Client: The target is RHTO0S24e01266g1_1 from Rhodotorula toruloides.

Target sequence: MSASQQHQNPWTEQPKSLDDLKTYLVVVPDVPESKRMEVRSQHLEEARPAFANGWFIEAGATFADDSRTTMTGSYLLMRGESPEQIKARLSKDIYSEGGAWDVPNAQITPVFRAKH

Starting binder: QSKSQRAAEILMKFVAEGKKSGLSDDEIKAAGRELVEKFIKEGLIKKEEFPEFYKFFLEYMDYLNGNHFDLLF

The predicted pose of the binder on its target:
């Protein structure tokens, strides 16, 4: 039974108050033999409410080097209550349930955003 | 590295090398379509995965051209 059959998009929940959330820089590596290409279309579709609801501020792929031809994971600038709550929610993303992200090894760093 | 990851890496290297060599976008698109078809013949991707893989290819080209919505997240 595939993860997509029992999967619920974790990003459709609206936060009660964005002002009560903190901002984090997240770098989440892919697992070995990542299935990112298999679930990418669903992941991108499900990320739309993550941006709309304010969970994600910015996101992209990470690469092994400057050639930018070997993907290694994702980065996110995102909002959450704590690193633990962020890991719990990321663990429900289709990239995690579908075998792409290695959420236990994500680096989650609190940040303030510079304004210019 | 999974078969689909290897295919994606080969395709990104192909695009990057083509741009570095001065090929036009049209030249890269034509050759890249043939490359993805070769992936199917070699078993790196399934036939039904062609539309999504070709979409990924076009999005990566857009990224290298300075357009980076919907890329590789």
């Amino acid at each position: 039974m595939s993860a997509s059959q029992q999967h619920q998009n974790p990003w459709t929940e609206q936060p009660k108050s964005l002002d009560d959330l903190k901002t984090y820089l997240v770098v989440v590596p892919d697992v070995p033999e990542s299935k990112r290409m298999e679930v990418r279309s669903q992941h991108l579709e499900e990320a739309r409410p993550a941006f709309a609801n304010g969970w994600f501020i910015e996101a992209g792929a990470t690469f092994a080097d400057d050639s930018r031809t070997t993907m290694t994971g994702s980065y996110l600038l995102m909002r959450g209550e704590s690193p633990e709550q962020i890991k719990a929610r990321l663990s429900k993303d289709i990239y995690s349930e579908g075998g792409a992200w290695d959420v236990p090894n994500a680096q989650i760093t609190p940040v303030f955003r510079a304004k210019h | 590295q999974s078969k689909s990851q290897r295919a994606a890496e080969i395709l990104m290297k192909f695009v990057a090398e083509g741009k570095k060599s001065g090929l036009s976008d049209d030249e890269i698109k034509a050759a890249g379509r043939e490359l993805v078809e070769k992936f199917i013949k070699e078993g790196l991707i399934k036939k039904e995965e062609f539309p999504e893989f070709y979409k990924f290819f076009l999005e990566y080209m857009d990224y290298l051209n300075g357009n980076h919505f919907d890329l590789l997240f």

Consultant: All structures and changes in binding here are predicted, not measured.

Client: Binder Glu52 touches target Ser41, and binder Phe73 fills a pocket including target His43, Leu44 and Ala47. With E52K/F73Y, is binding tightened or loosened?

Consultant: Neither, predictions suggest. Lysine reaches target Met37, and tyrosine occupies the same pocket, probably a fair aromatic substitute. The starting binder remains the template, our running best.

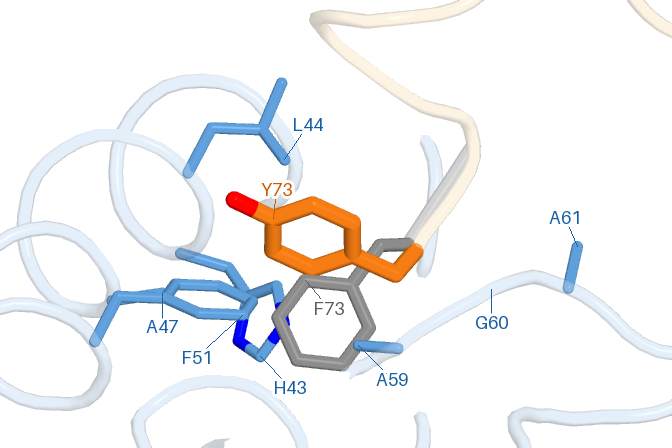
F73Y, old side chain gray and new orange, with target residues including His43, Leu44 and Phe51 in blue. In every panel, a dashed line is a polar contact in that particular model; only those that persist from model to model count as bonds in the text.

Client: Binder Glu59 forms a salt bridge with target Arg40. Does E59D disrupt association?

Consultant: No, predicted association is promoted, and E59D joins the template. The bridge persists; the shorter aspartate may sacrifice less flexibility in forming it.

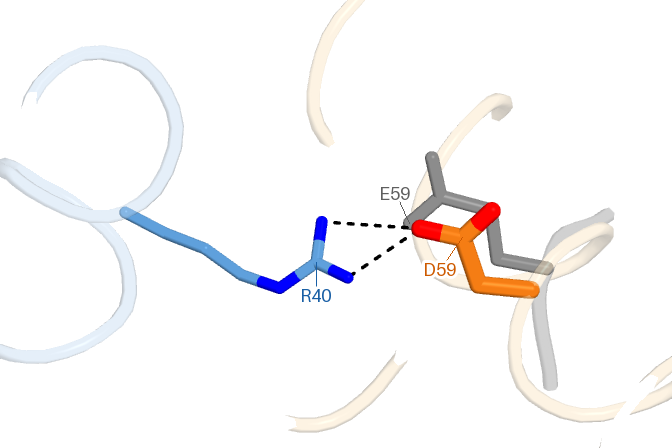
E59D beside target Arg40.

Client: Binder Ala8 touches target Met37, and binder Asp59 makes that bridge. Does A8L/D59G hold on any differently?

Consultant: Yes, it is predicted to lose hold. Leucine still touches Met37, but the bridge disappears, as do binder Ser4's contacts. Either the missing charge or leucine's bulk could be responsible.

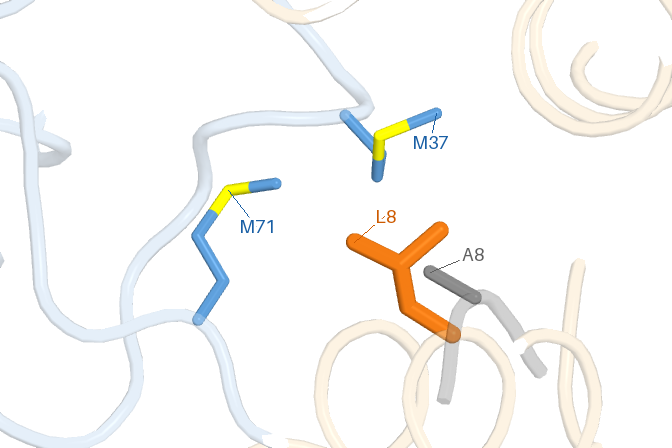
A8L with target Met37 and Met71.

Client: In the template, binder Glu52 contacts target Arg40 and Ser41, while binder Leu72 bonds backbone to backbone with target Ala61. Does E52D/L72R tighten or loosen binding?

Consultant: Seemingly neither, as modelled. Aspartate hydrogen-bonds to Ser41; arginine lies against target Phe51 and Ala59, its backbone bond moving to Gly60. These exchanges may balance out.

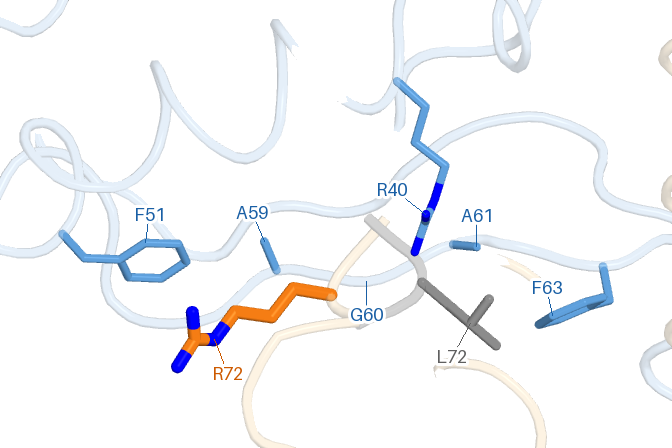
L72R near target Phe51, Ala59, Gly60 and Ala61.

Client: Does E52A/F73W, replacing that same glutamate and the pocket's phenylalanine, disrupt association?

Consultant: No, computed association is unaffected. Alanine only grazes target Ser41, and tryptophan adds target Leu76. The glutamate seems dispensable and the pocket roomy.

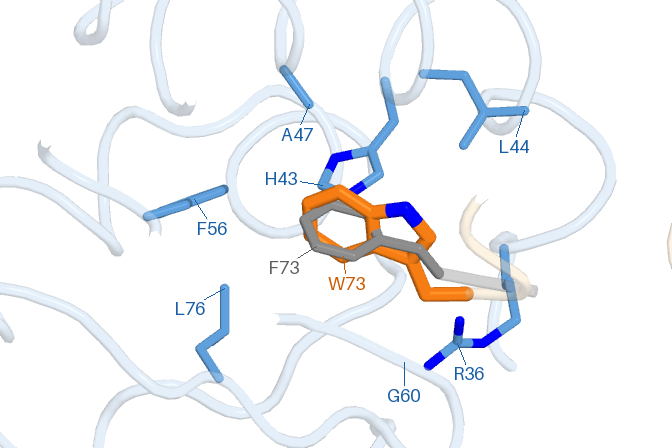
F73W among target His43, Leu44, Phe56 and Leu76.

Client: If F73M alone replaces that pocket's ring, does the binder hold on differently?

Consultant: Not really; the prediction is much as before. Methionine keeps most pocket contacts, suggesting that a ring is unnecessary.

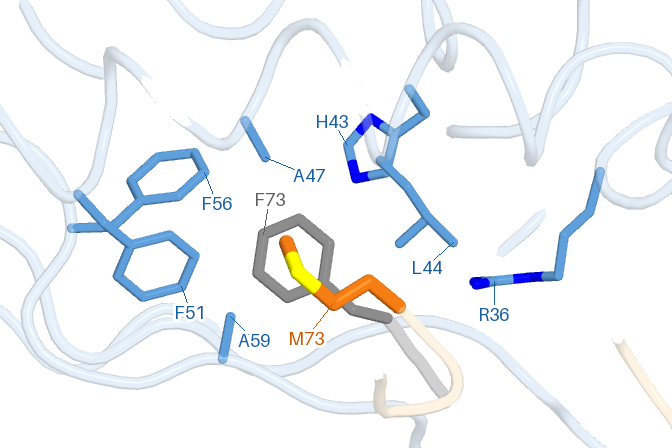
F73M among target His43, Ala47, Phe51 and Phe56.

Client: Binder Ser4 touches target Met37 and hydrogen-bonds to Glu38. With S4R/F73K, which also changes the pocket residue, is binding tightened or loosened?

Consultant: Greatly loosened, by the look of the prediction. Arginine lies against both target residues but loses the Glu38 bond, and lysine brings charge into a largely nonpolar pocket. Either could be costly.

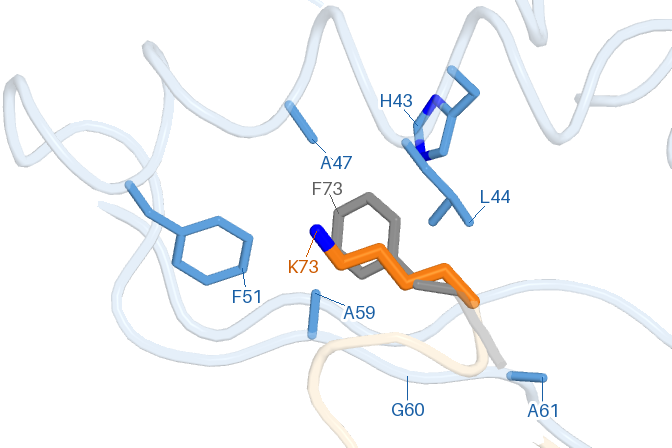
F73K among target His43, Leu44, Phe51 and Ala59.

Client: Binder Gln5 touches target Glu33 and Ser34; binder Ala31 has no lasting contact. Does Q5M/A31G disrupt association?

Consultant: No, modelled association is promoted, and both edits enter the template. Methionine nestles against target Ser34, Arg36 and Met71, while glycine stays off the interface. Added nonpolar packing is a plausible cause, though neither edit is tested alone.

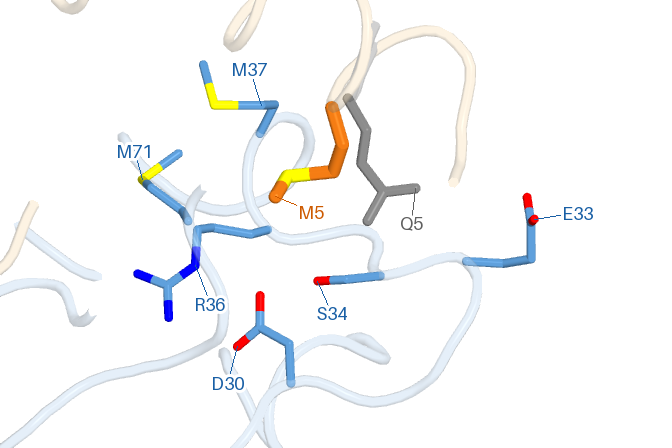
Q5M with target Ser34, Arg36 and Met71.

Client: Binder Glu9 hydrogen-bonds to target Thr70; binder Glu42 has no partner on the target. Does E9D/E42A change the hold?

Consultant: Not really, in the prediction. Aspartate touches Thr70 without the bond, which may therefore matter little. Alanine adds no contact.

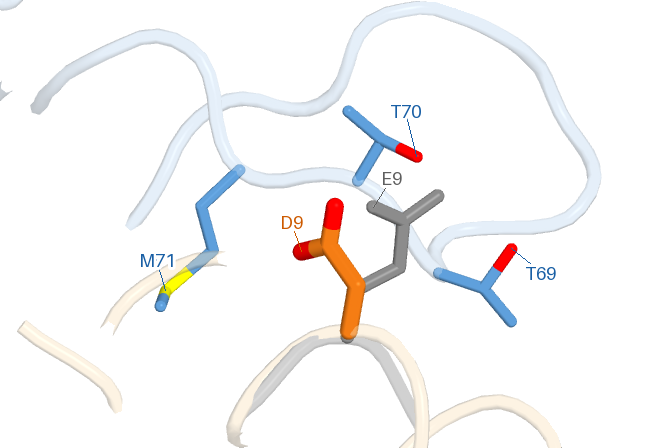
E9D beside target Thr69, Thr70 and Met71.

Client: Binder Glu17 is off the interface, and binder Phe73 now touches only target Ala61. Does E17Q/F73I tighten or loosen binding?

Consultant: Apparently neither, as computed. Glutamine makes no contact, while isoleucine reaches target His43, Leu44, Phe51 and Ala59. Extra packing there seems to buy little.

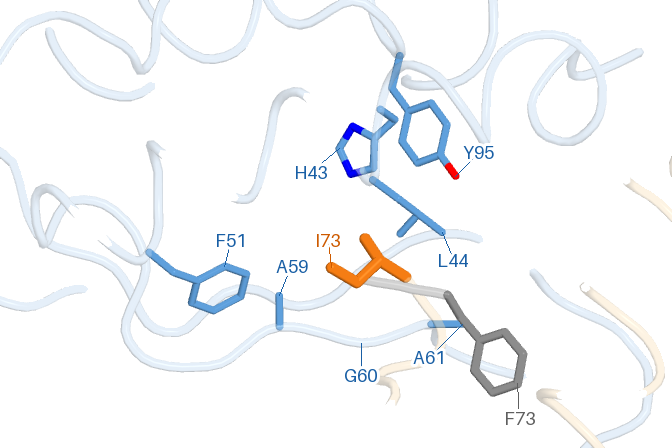
F73I among target His43, Leu44, Phe51 and Ala59.

Client: Does E9D alone, shortening the side chain bonded to target Thr70, disrupt association?

Consultant: No, predicted association is unaffected. Again contact survives without the hydrogen bond, perhaps because water is an equally good partner.

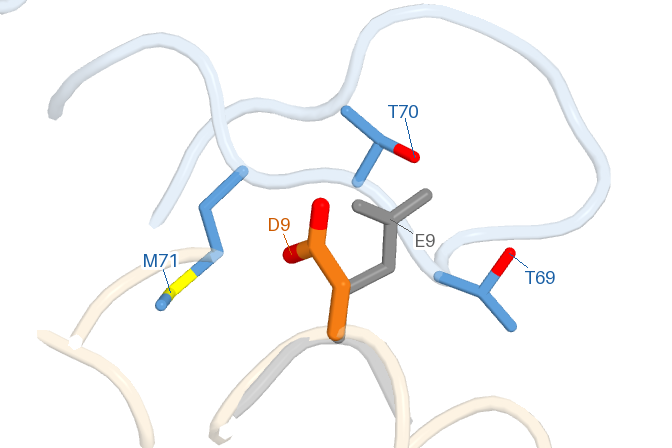
E9D with target Thr69, Thr70 and Met71.

Client: Binder Glu52 now just brushes target Met37, Arg40 and Ser41, and binder Phe73 meets target Ala61. Does E52N/F73A hold on differently?

Consultant: Not really; the modelled hold is similar. Asparagine stays marginal. Alanine touches target Gly60 and bonds through its backbone to target Arg36 and Tyr95, so a large side chain appears optional.

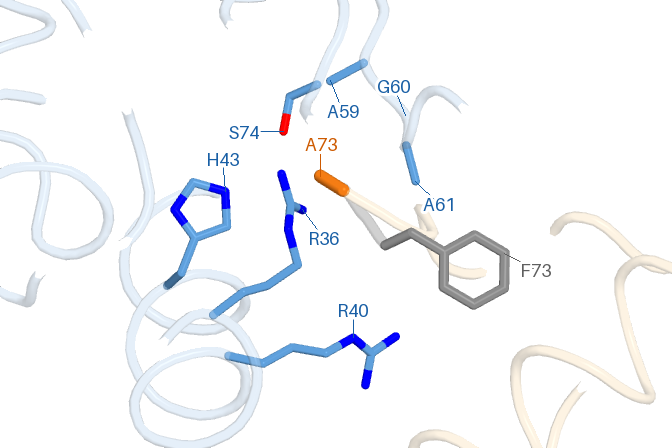
F73A near target Arg36, Gly60 and Ala61.

Client: Binder Met12 rests against target Phe63, Thr69 and Met71; binder Asp70 has no stable contact. With M12K/D70S, is binding tightened or loosened?

Consultant: Sharply loosened, predictions suggest. Lysine keeps only Thr69, binder Met5 also loses target Met71, and serine adds no contact. Charge in a hydrophobic cluster is the likelier cause, though the edits are not separated.

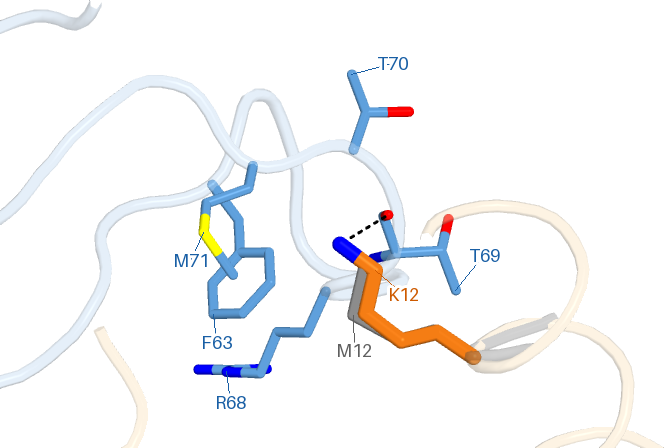
M12K with target Phe63, Thr69 and Met71.

Client: Does E17Q alone, at that position off the interface, disrupt association?

Consultant: No, association is expected to be unaffected, probably because glutamine does not engage the target either.

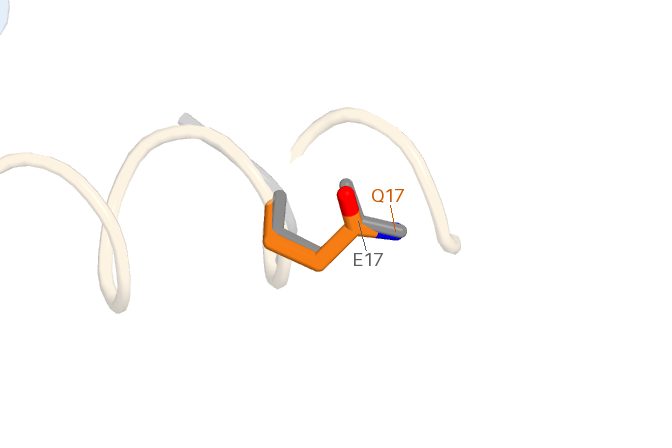
E17Q, with no target residue close enough to draw.

Client: If D70F replaces the binder's noncontacting aspartate, is the hold any different?

Consultant: Not really, as predicted. Phenylalanine merely skims target Arg40 and Leu44, probably burying too little surface to help.

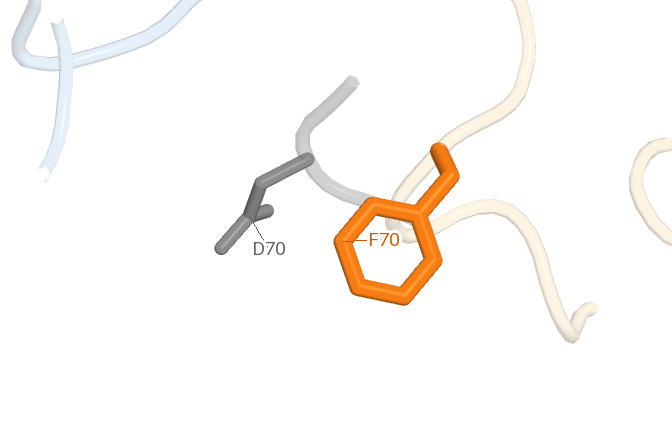
D70F, with the old binder laid onto the new pose and no target residue close enough to draw.

Client: Binder Ser4 contacts target Met37 and Glu38, and binder Lys13 leans on target Thr69. Does S4D/K13F tighten or loosen binding?

Consultant: It loosens it, going by the prediction. Aspartate puts negative charge beside Glu38 in place of a hydrogen bond, and phenylalanine hardly reaches Thr69. Repulsion and poorer packing may both contribute.

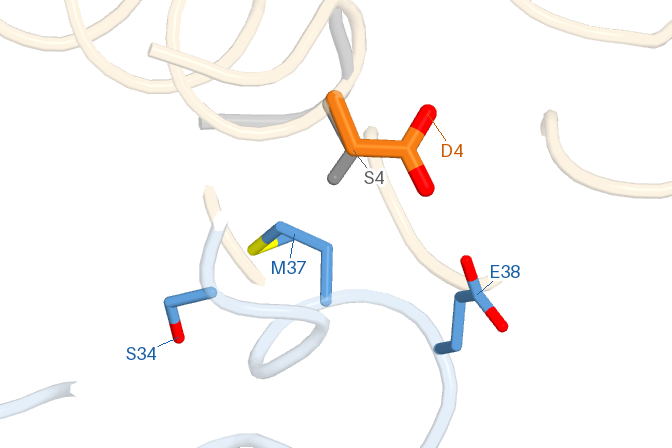
S4D beside target Ser34, Met37 and Glu38.

Client: Binder Leu71 only grazes target Ala59. Does L71D disrupt association?

Consultant: No, computed association is unaffected. Aspartate bonds to target Arg40 through its own backbone, so the side chain may matter little.

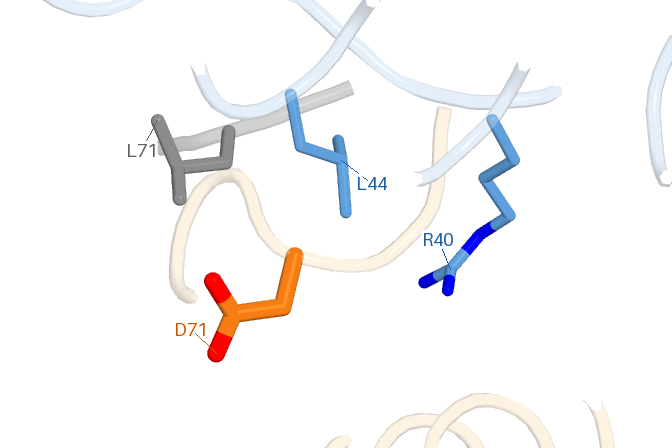
L71D near target Arg40 and Leu44, with the old binder laid onto the new pose.

Client: Binder Glu49 makes glancing contact with target Glu38. Does E49K hold on differently?

Consultant: Not really; the predicted hold is as before. Lysine hydrogen-bonds to the backbone of Glu38, perhaps too peripheral a contact to count.

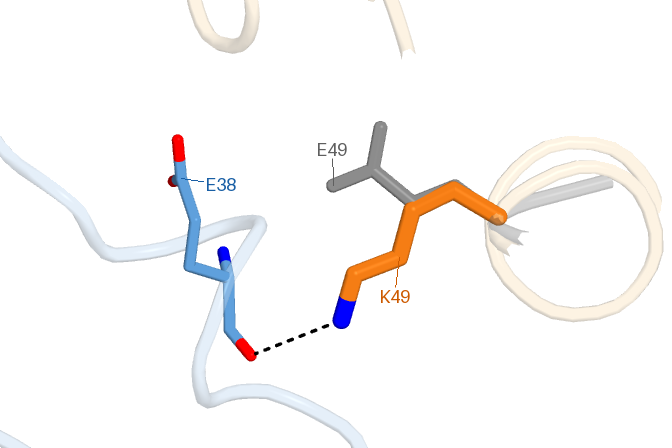
E49K beside target Glu38.

Client: Binder Ser2 bonds to target Glu33 and Ser34, and binder Phe56 lies against target Met37, Arg40 and Met71. With S2T/F56Y, is binding tightened or loosened?

Consultant: Greatly loosened, as modelled. Both residues keep their partners, so the contacts don't explain it. Burying tyrosine's hydroxyl might be costly, but threonine cannot be cleared.

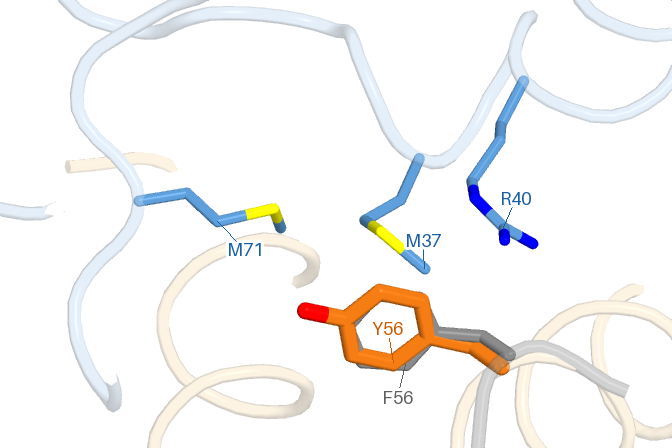
F56Y with target Met37, Arg40 and Met71.

Client: Which design is best overall?

Consultant: The template carrying Q5M/A31G/E59D, predicted to bind far better than the start, with a confidently modelled interface.

Final binder: QSKSMRAAEILMKFVAEGKKSGLSDDEIKAGGRELVEKFIKEGLIKKEEFPEFYKFFLDYMDYLNGNHFDLLF

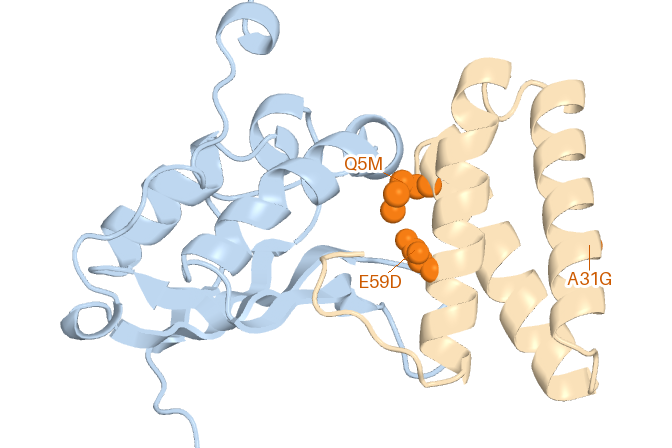
The final complex, target pale blue and binder pale orange, with side chains that differ from the start as orange spheres.

Client: What does this target want from a binder?

Consultant: The predictions favor nonpolar cover over target Met37, Phe63 and Met71, supplied by binder Met5, Ala8, Met12, Phe53 and Phe56. Beside that, they favor an acid at binder position 59 facing target Arg40, aspartate over glutamate, and a small, neutral hydrogen-bonding residue like binder Ser4 facing target Glu38. Binder positions 52 and 73 tolerate varied side chains without clear gain.

Every predicted loss comes from paired edits, so the cautions are tentative: avoid charge at binder positions 4 and 12, lysine at 73, bulk at 8 combined with losing the acid at 59, and even the mild-looking S2T/F56Y.